# Mutating a helical minibinder against a Haliscomenobacter sorting-domain protein

The target is a secretion system C-terminal sorting domain-containing protein from Haliscomenobacter.

Target sequence: MKHILLYLTLVLFIIPKAIGQTSAKTGNWYALAEADRGTIIEVFPNPTTTHISLTDVQGVQKVVVFNLAGRQMKAFEDIAPDKKFYVGDLPRGIYLVRIMGDKNKVLTTKKISKQ

Starting design: DKEIIIIIIIITTIITIIEILRGTREVIEELRRMGGPEEDIRQARRETTREIRGILLLTLLQILLLQ

In silico complex, binder last:
Amino acid sequence: MKHILLYLTLVLFIIPKAIGQTSAKTGNWYALAEADRGTIIEVFPNPTTTHISLTDVQGVQKVVVFNLAGRQMKAFEDIAPDKKFYVGDLPRGIYLVRIMGDKNKVLTTKKISKQ
Amino acid sequence: DKEIIIIIIIITTIITIIEILRGTREVIEELRRMGGPEEDIRQARRETTREIRGILLLTLLQILLLQ
Repeated sequence: MKHILLYLTLVLFIIPKAIGQTSAKTGNWYALAEADRGTIIEVFPNPTTTHISLTDVQGVQKVVVFNLAGRQMKAFEDIAPDKKFYVGDLPRGIYLVRIMGDKNKVLTTKKISKQ
Repeated sequence: DKEIIIIIIIITTIITIIEILRGTREVIEELRRMGGPEEDIRQARRETTREIRGILLLTLLQILLLQ
């Protein structure tokens, strides 16, 4: 019977538990201006080997890296100017970097090549 | 008892595959919005197939371990 509990736990771990959407660190409604600035955010270097960075972090609360199958590979919430985000442990390939602002609003998505 | 566990494993596998296919559709839509080359879309389909095959192999292994 312990194995049934183990299987149920492992299986439920795969299903996203994604109703918790509240991580409002900046609670202002000039998010439209931040979204406009989000269209100029670039991810560098591209291609990359070990790290990626953002050209502008204003309004950015979270950076999430997805593989091309749509699985989240990395999430970075410690956003600071000139911060480098480690991706060296990711397999070589193409990834989508979703740059998110307040309340998980998607500011932009960029494609990178990991070498 | 083992039959119930096997049914749960199969249902969970189907749900997982459906979620992967939804995620891939979102990736393909994003790649098209960005104006990316068709090669990126083909790569997304290849990566999805690889993930589904991995899940199917894991499911088969889980069932074999119950024998």

Every structure and binding effect described here is a computational prediction, not a measurement.

The binder has 67 residues and two helices. Its Val27, Glu30 and Met34 gather around target Leu96, while its Val27, Gln43, Ala44 and Glu47 surround target loop residue Leu68. Binder Asp40 and Glu51 form salt bridges with target Lys111 and Arg71, respectively. Binder Ile5, Thr12 and Gln62 lean on the target's N-terminal helix. This design is the first running best.

## Trial 1

What Val27Leu + Glu30Tyr + Ala44Leu produces is far weaker predicted binding. The variant cannot be placed reliably. All three side chains grow at positions touching target Leu68 or Leu96, so crowding is plausible, and Glu30's hydrogen bond to target Thr109 is also at stake. No mutation can be singled out.

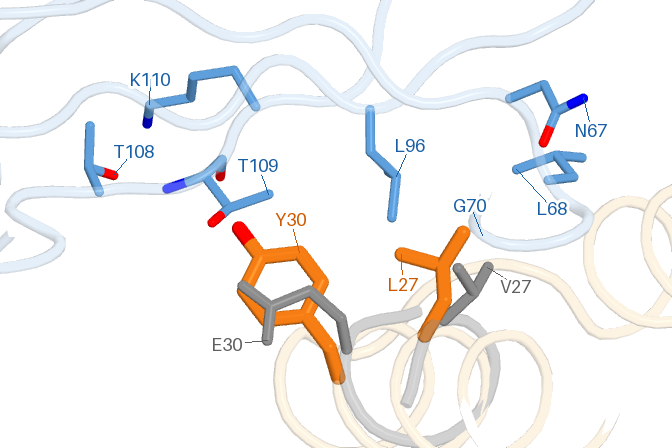
Glu30Tyr and Val27Leu overlaid on the earlier pose near target Leu68, Leu96 and Thr109, with old side chains gray, new ones orange and target residues blue. Each close-up shows one of several predicted models, with close polar atoms joined by dashes; only those that persist from model to model count as bonds in the text.

## Trial 2

Of the running best and the Glu19Phe + Gln43Ala + Glu51Trp variant, the better predicted binder is the running best, by far. Phe19 finds target Ile15, but Ala43 only grazes target Leu68. Trp51 lies against target Ala69 and Arg71, without glutamate's salt bridge or its hydrogen bond to target Asn67. The pose shifts, and binder Thr24 and Glu47 lose hydrogen bonds to that loop's backbone. The new nonpolar contact apparently cannot compensate.

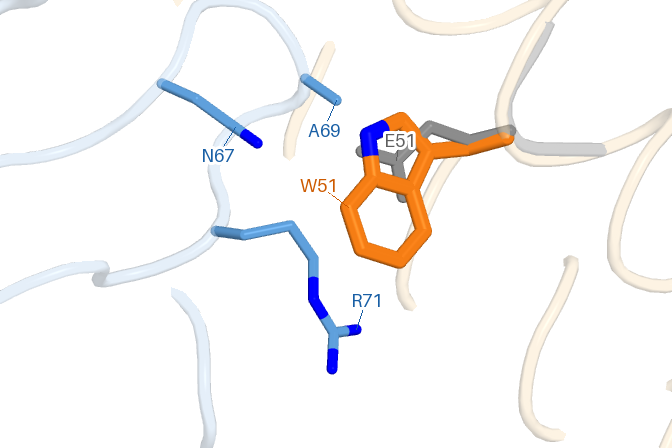
Glu51Trp beside target Asn67, Ala69 and Arg71.

## Trial 3

In simulations of the complex, the Thr12Glu variant is predicted to bind about as favorably as the running best. Threonine rested on target Val11, whereas glutamate just brushes target Phe13 in a shifted pose. The old contact seems dispensable. The running best stays.

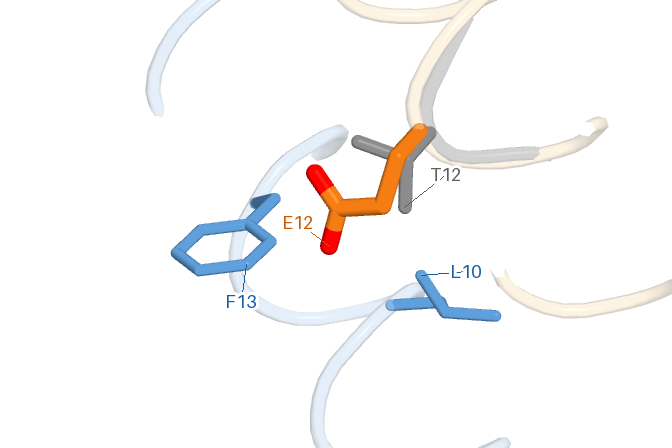
Thr12Glu near target Leu10 and Phe13.

## Trial 4

The binder with Thr12Gln + Glu26Gly + Glu47Val is expected to bind more avidly than the running best. Gln12 gives up target Val11, while Gly26 gains a backbone hydrogen bond to target Trp29. Val47 loses glutamate's hydrogen bond to the backbone of target Leu68 but keeps touching that residue, a natural partner for a nonpolar side chain. As the pose shifts, binder Val27 also reaches Trp29, and binder Glu30 loses its bond to target Thr109. The credit cannot be divided, and all three mutations carry forward.

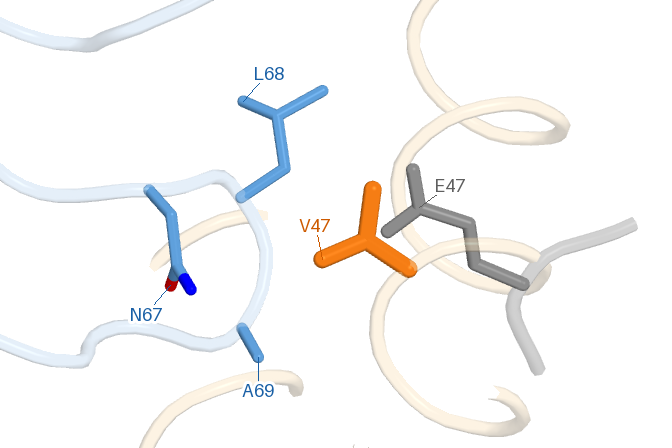
Glu47Val beside target Asn67, Leu68 and Ala69.

## Trial 5

Gln62His leaves predicted binding essentially unaltered. Glutamine has no lasting partner in the running best, and histidine meets target Val11. That contact appears to add little, and the mutation is not kept.

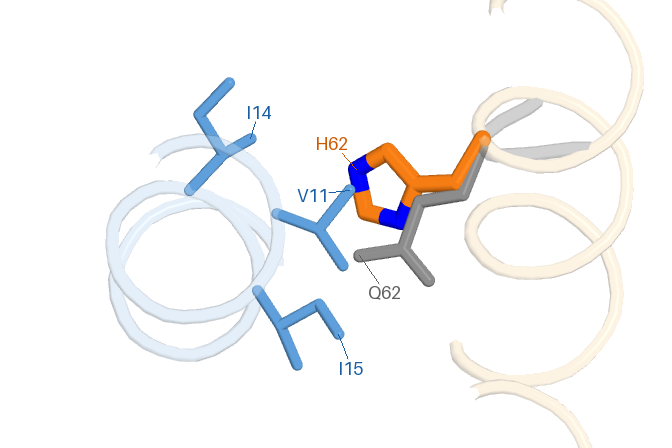
Gln62His near target Val11, Ile14 and Ile15.

## Trial 6

Between the running best and the Ile18Val + Asp40Ser + Glu51Gln variant, the prediction strongly favors the running best. No dependable pose emerges. Ile18 had no regular partner, but Asp40 and Glu51 paired with target Lys111 and Arg71. Neutralizing both acids is the likeliest cause, though neither is tested alone here.

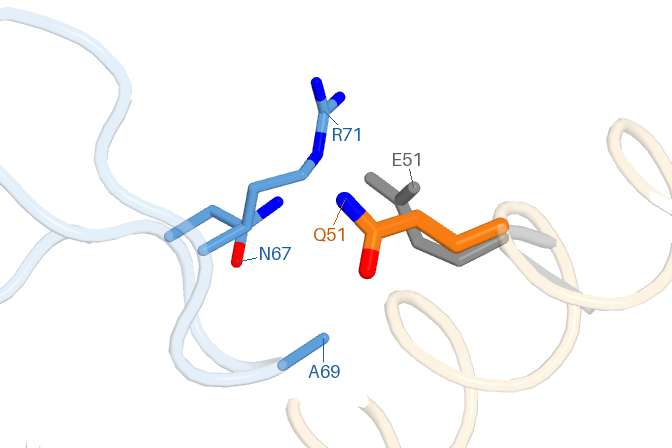
Glu51Gln overlaid on the earlier pose beside target Asn67, Ala69 and Arg71.

## Trial 7

In the modelled complex, the Gly23Asn variant binds more favorably than the running best. Glycine only skimmed target Trp29, Tyr30, Ala69 and Gly70, whereas asparagine settles against Trp29. The pose shifts, costing binder Thr24 its backbone hydrogen bond to Ala69. A side chain that reaches the broad indole ring may explain the gain. This variant becomes the running best.

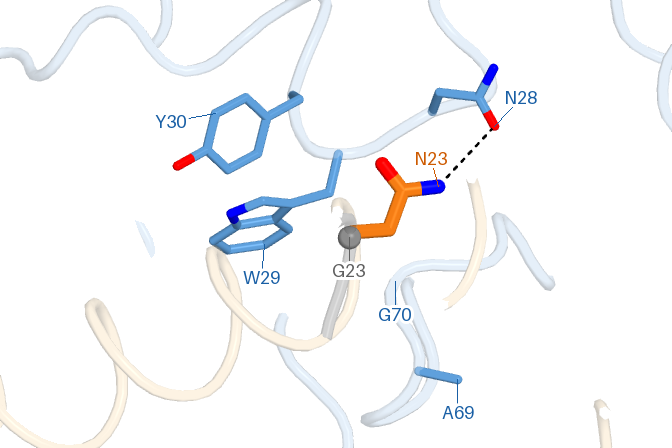
Gly23Asn among target Trp29, Tyr30, Ala69 and Gly70.

## Trial 8

The binder with Ala44Ser + Leu57Ser + Gln62His is expected to bind about as avidly as the running best. Ser44 stays against target Leu68 and adds a hydrogen bond to its backbone. Position 57 remains out of contact, and His62 meets target Val11. However, binder Glu30 and Met34 slip off target Leu96, so gains and losses may cancel. Nothing carries forward.

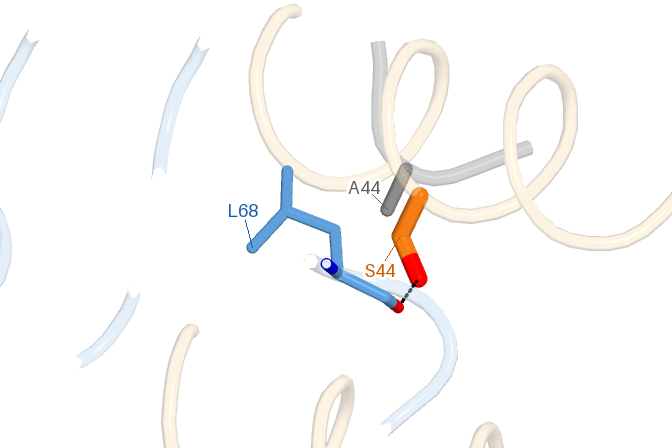
Ala44Ser beside target Leu68.

## Trial 9

What Thr16Ala + Ile41Val + Gln43Glu produces is much the same predicted binding. Positions 16 and 41 have no steady partner before or after. Glu43 lies against target Leu68 as glutamine did, probably through the methylene groups both share. The pose shifts, and the running best stays.

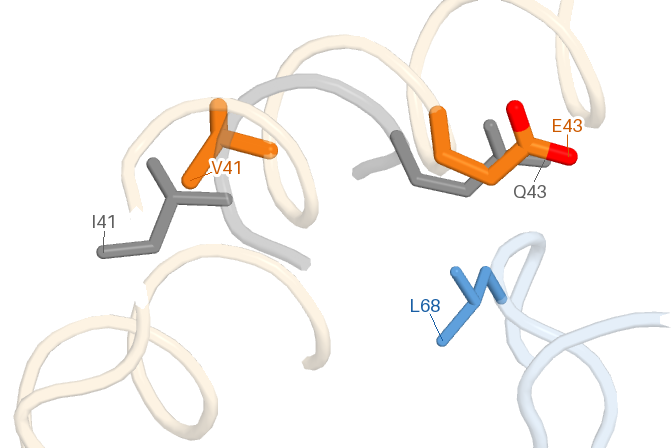
Gln43Glu and Ile41Val, with target Leu68.

## Trial 10

Of the current running best and its Gln62His variant, neither is clearly the better predicted binder. Histidine again meets target Val11, replacing glutamine's faint contact with target Ile14 and Ile15. Binder Asn23 loses target Trp29 without a net penalty, so that contact may not fully explain the gain in trial 7. The mutation is dropped.

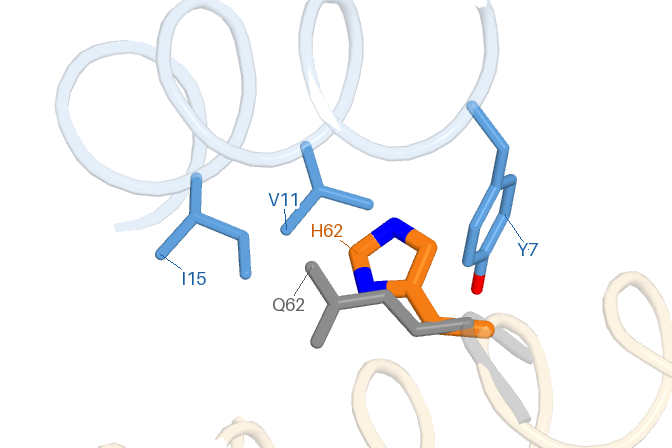
Gln62His near target Tyr7, Val11 and Ile15.

## Trial 11

In simulations, the Ile15Leu + Arg25Glu + Leu31Ala variant is computed to bind far less favorably than the running best. Its placement is uncertain. Binder Ile15 had no stable contact, Arg25 grazed target Tyr30, and Leu31 only brushed target Leu68, Leu96 and Lys111. Such light contacts do not explain the loss, though Leu31 might support the binder's own fold.

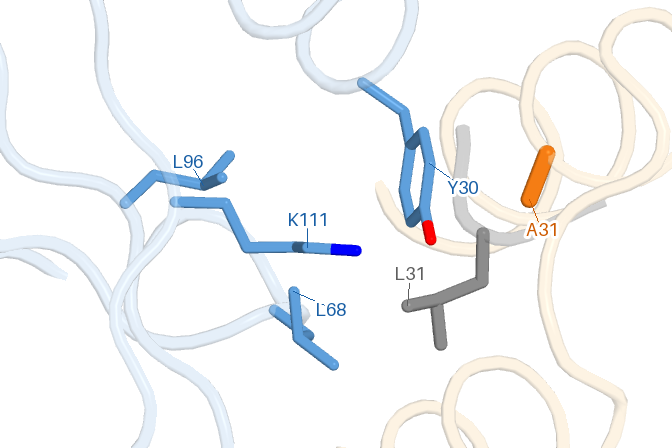
Leu31Ala near target Leu68, Leu96 and Lys111.

## Trial 12

The binder with Val27Glu is expected to bind far less avidly than the running best. Valine nestled among target Trp29, Leu68 and Leu96, and with glutamate no trustworthy pose is found. Burying a carboxylate among these nonpolar groups would probably cost its hydration with little in return.

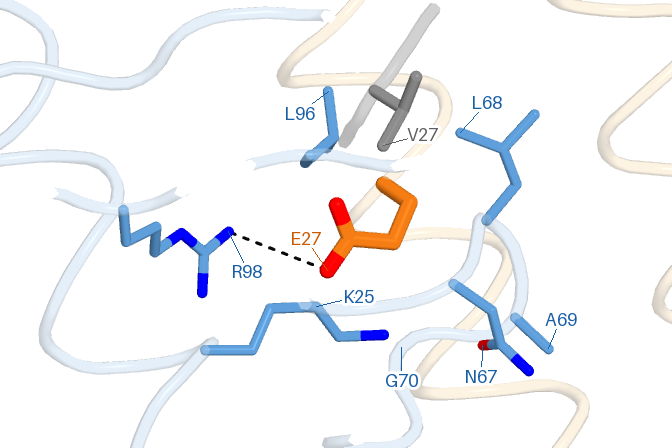
Val27Glu near target Leu68, Leu96 and Arg98.

## Trial 13

What Glu51Met produces is weaker predicted binding. Methionine still lies along target Arg71, but the salt bridge and the hydrogen bond to target Asn67 are gone. Binder Asn23 gains a bond to the backbone of target Ala69, while binder Glu30 loses target Leu96. This single mutation suggests that position 51 needs its polar partnerships, consistent with trials 2 and 6.

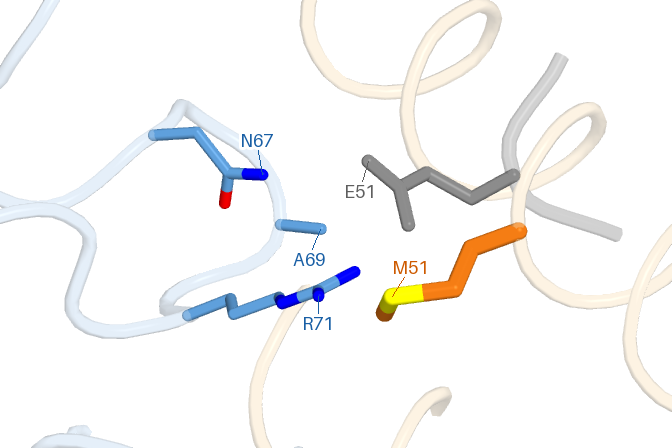
Glu51Met beside target Asn67, Ala69 and Arg71.

## Trial 14

Of the running best and the Ile5Tyr + Val27Ala + Leu31Met variant, the running best is by far the better predicted binder. The variant has no well-defined pose. Alanine may underfill the space between target Trp29, Leu68 and Leu96. However, Ile5, which touched target Tyr7, and the lightly engaged Leu31 also change, so the cause is unresolved.

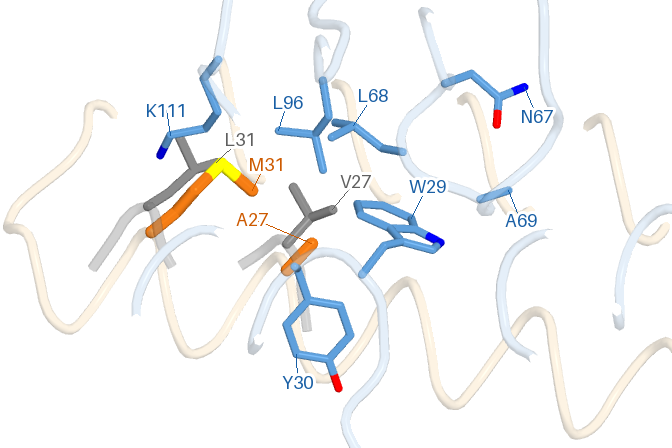
Val27Ala and Leu31Met near target Trp29, Leu68 and Leu96.

## Trial 15

In simulations of the complex, the Val27Met variant is predicted to bind less favorably than the running best. Methionine keeps valine's partners, target Trp29, Leu68 and Leu96, and extends to target Gly70, while binder Asn23 loses Trp29. The penalty is milder than with glutamate, suggesting that nonpolar character helps but a long, flexible chain fits less well than valine.

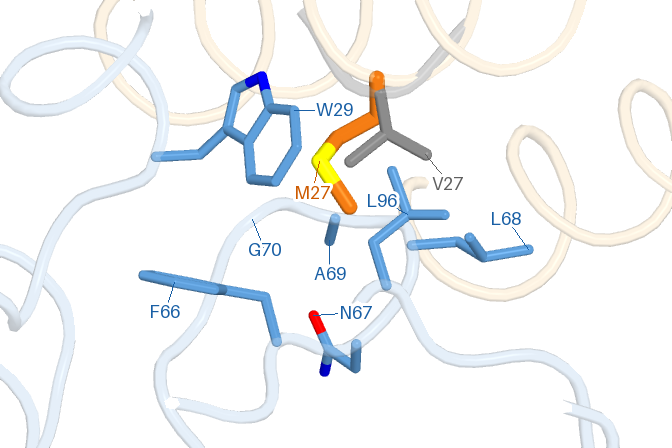
Val27Met among target Trp29, Leu68, Gly70 and Leu96.

## Trial 16

The binder with Asn23Ala + Glu30His + Thr48Asn is expected to bind far less avidly than the running best. Ala23 trades target Trp29 for target Thr26. His30 keeps target Trp29 and Thr109 but loses target Leu96, and position 48 remains marginal. Binder Met34 also parts from target Leu96, Thr109 and Lys110. Loosening along these strands may explain the decline, but no mutation is isolated.

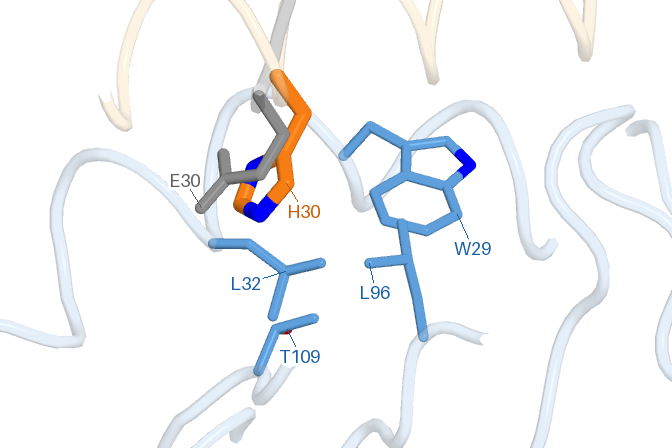
Glu30His near target Trp29, Leu96 and Thr109.

## The final design and what the target wants

The overall best comes from trial 7 and carries Thr12Gln + Gly23Asn + Glu26Gly + Glu47Val. It is predicted to bind far better than the starting design, with a confidently modelled interface.

Final design: DKEIIIIIIIIQTIITIIEILRNTRGVIEELRRMGGPEEDIRQARRVTTREIRGILLLTLLQILLLQ

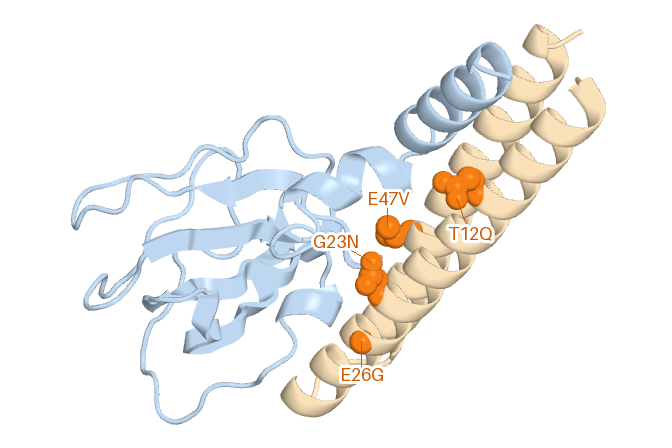
The whole final complex, with the target pale blue, the binder pale orange and the side chains that differ from the start as orange spheres.

The predictions favor a compact nonpolar side chain at binder position 27, between target Trp29, Leu68 and Leu96, with valine the best of those tried. They favor asparagine over glycine at position 23, beside Trp29, and retaining binder Glu30 and Met34 against target Leu96 and Thr109. Around target Leu68, the favored design has Gln43, Ala44 and Val47, although Val47 and Gly26 were introduced only within a group.

The predictions also favor acids facing the target's basic residues: Glu51 at Arg71 and, less certainly, Asp40 at Lys111. Changes at binder positions 12 and 62, near the target's N-terminal helix, matter little alone. The main things to avoid are charge or extra length at position 27 and loss of the carboxylate at position 51.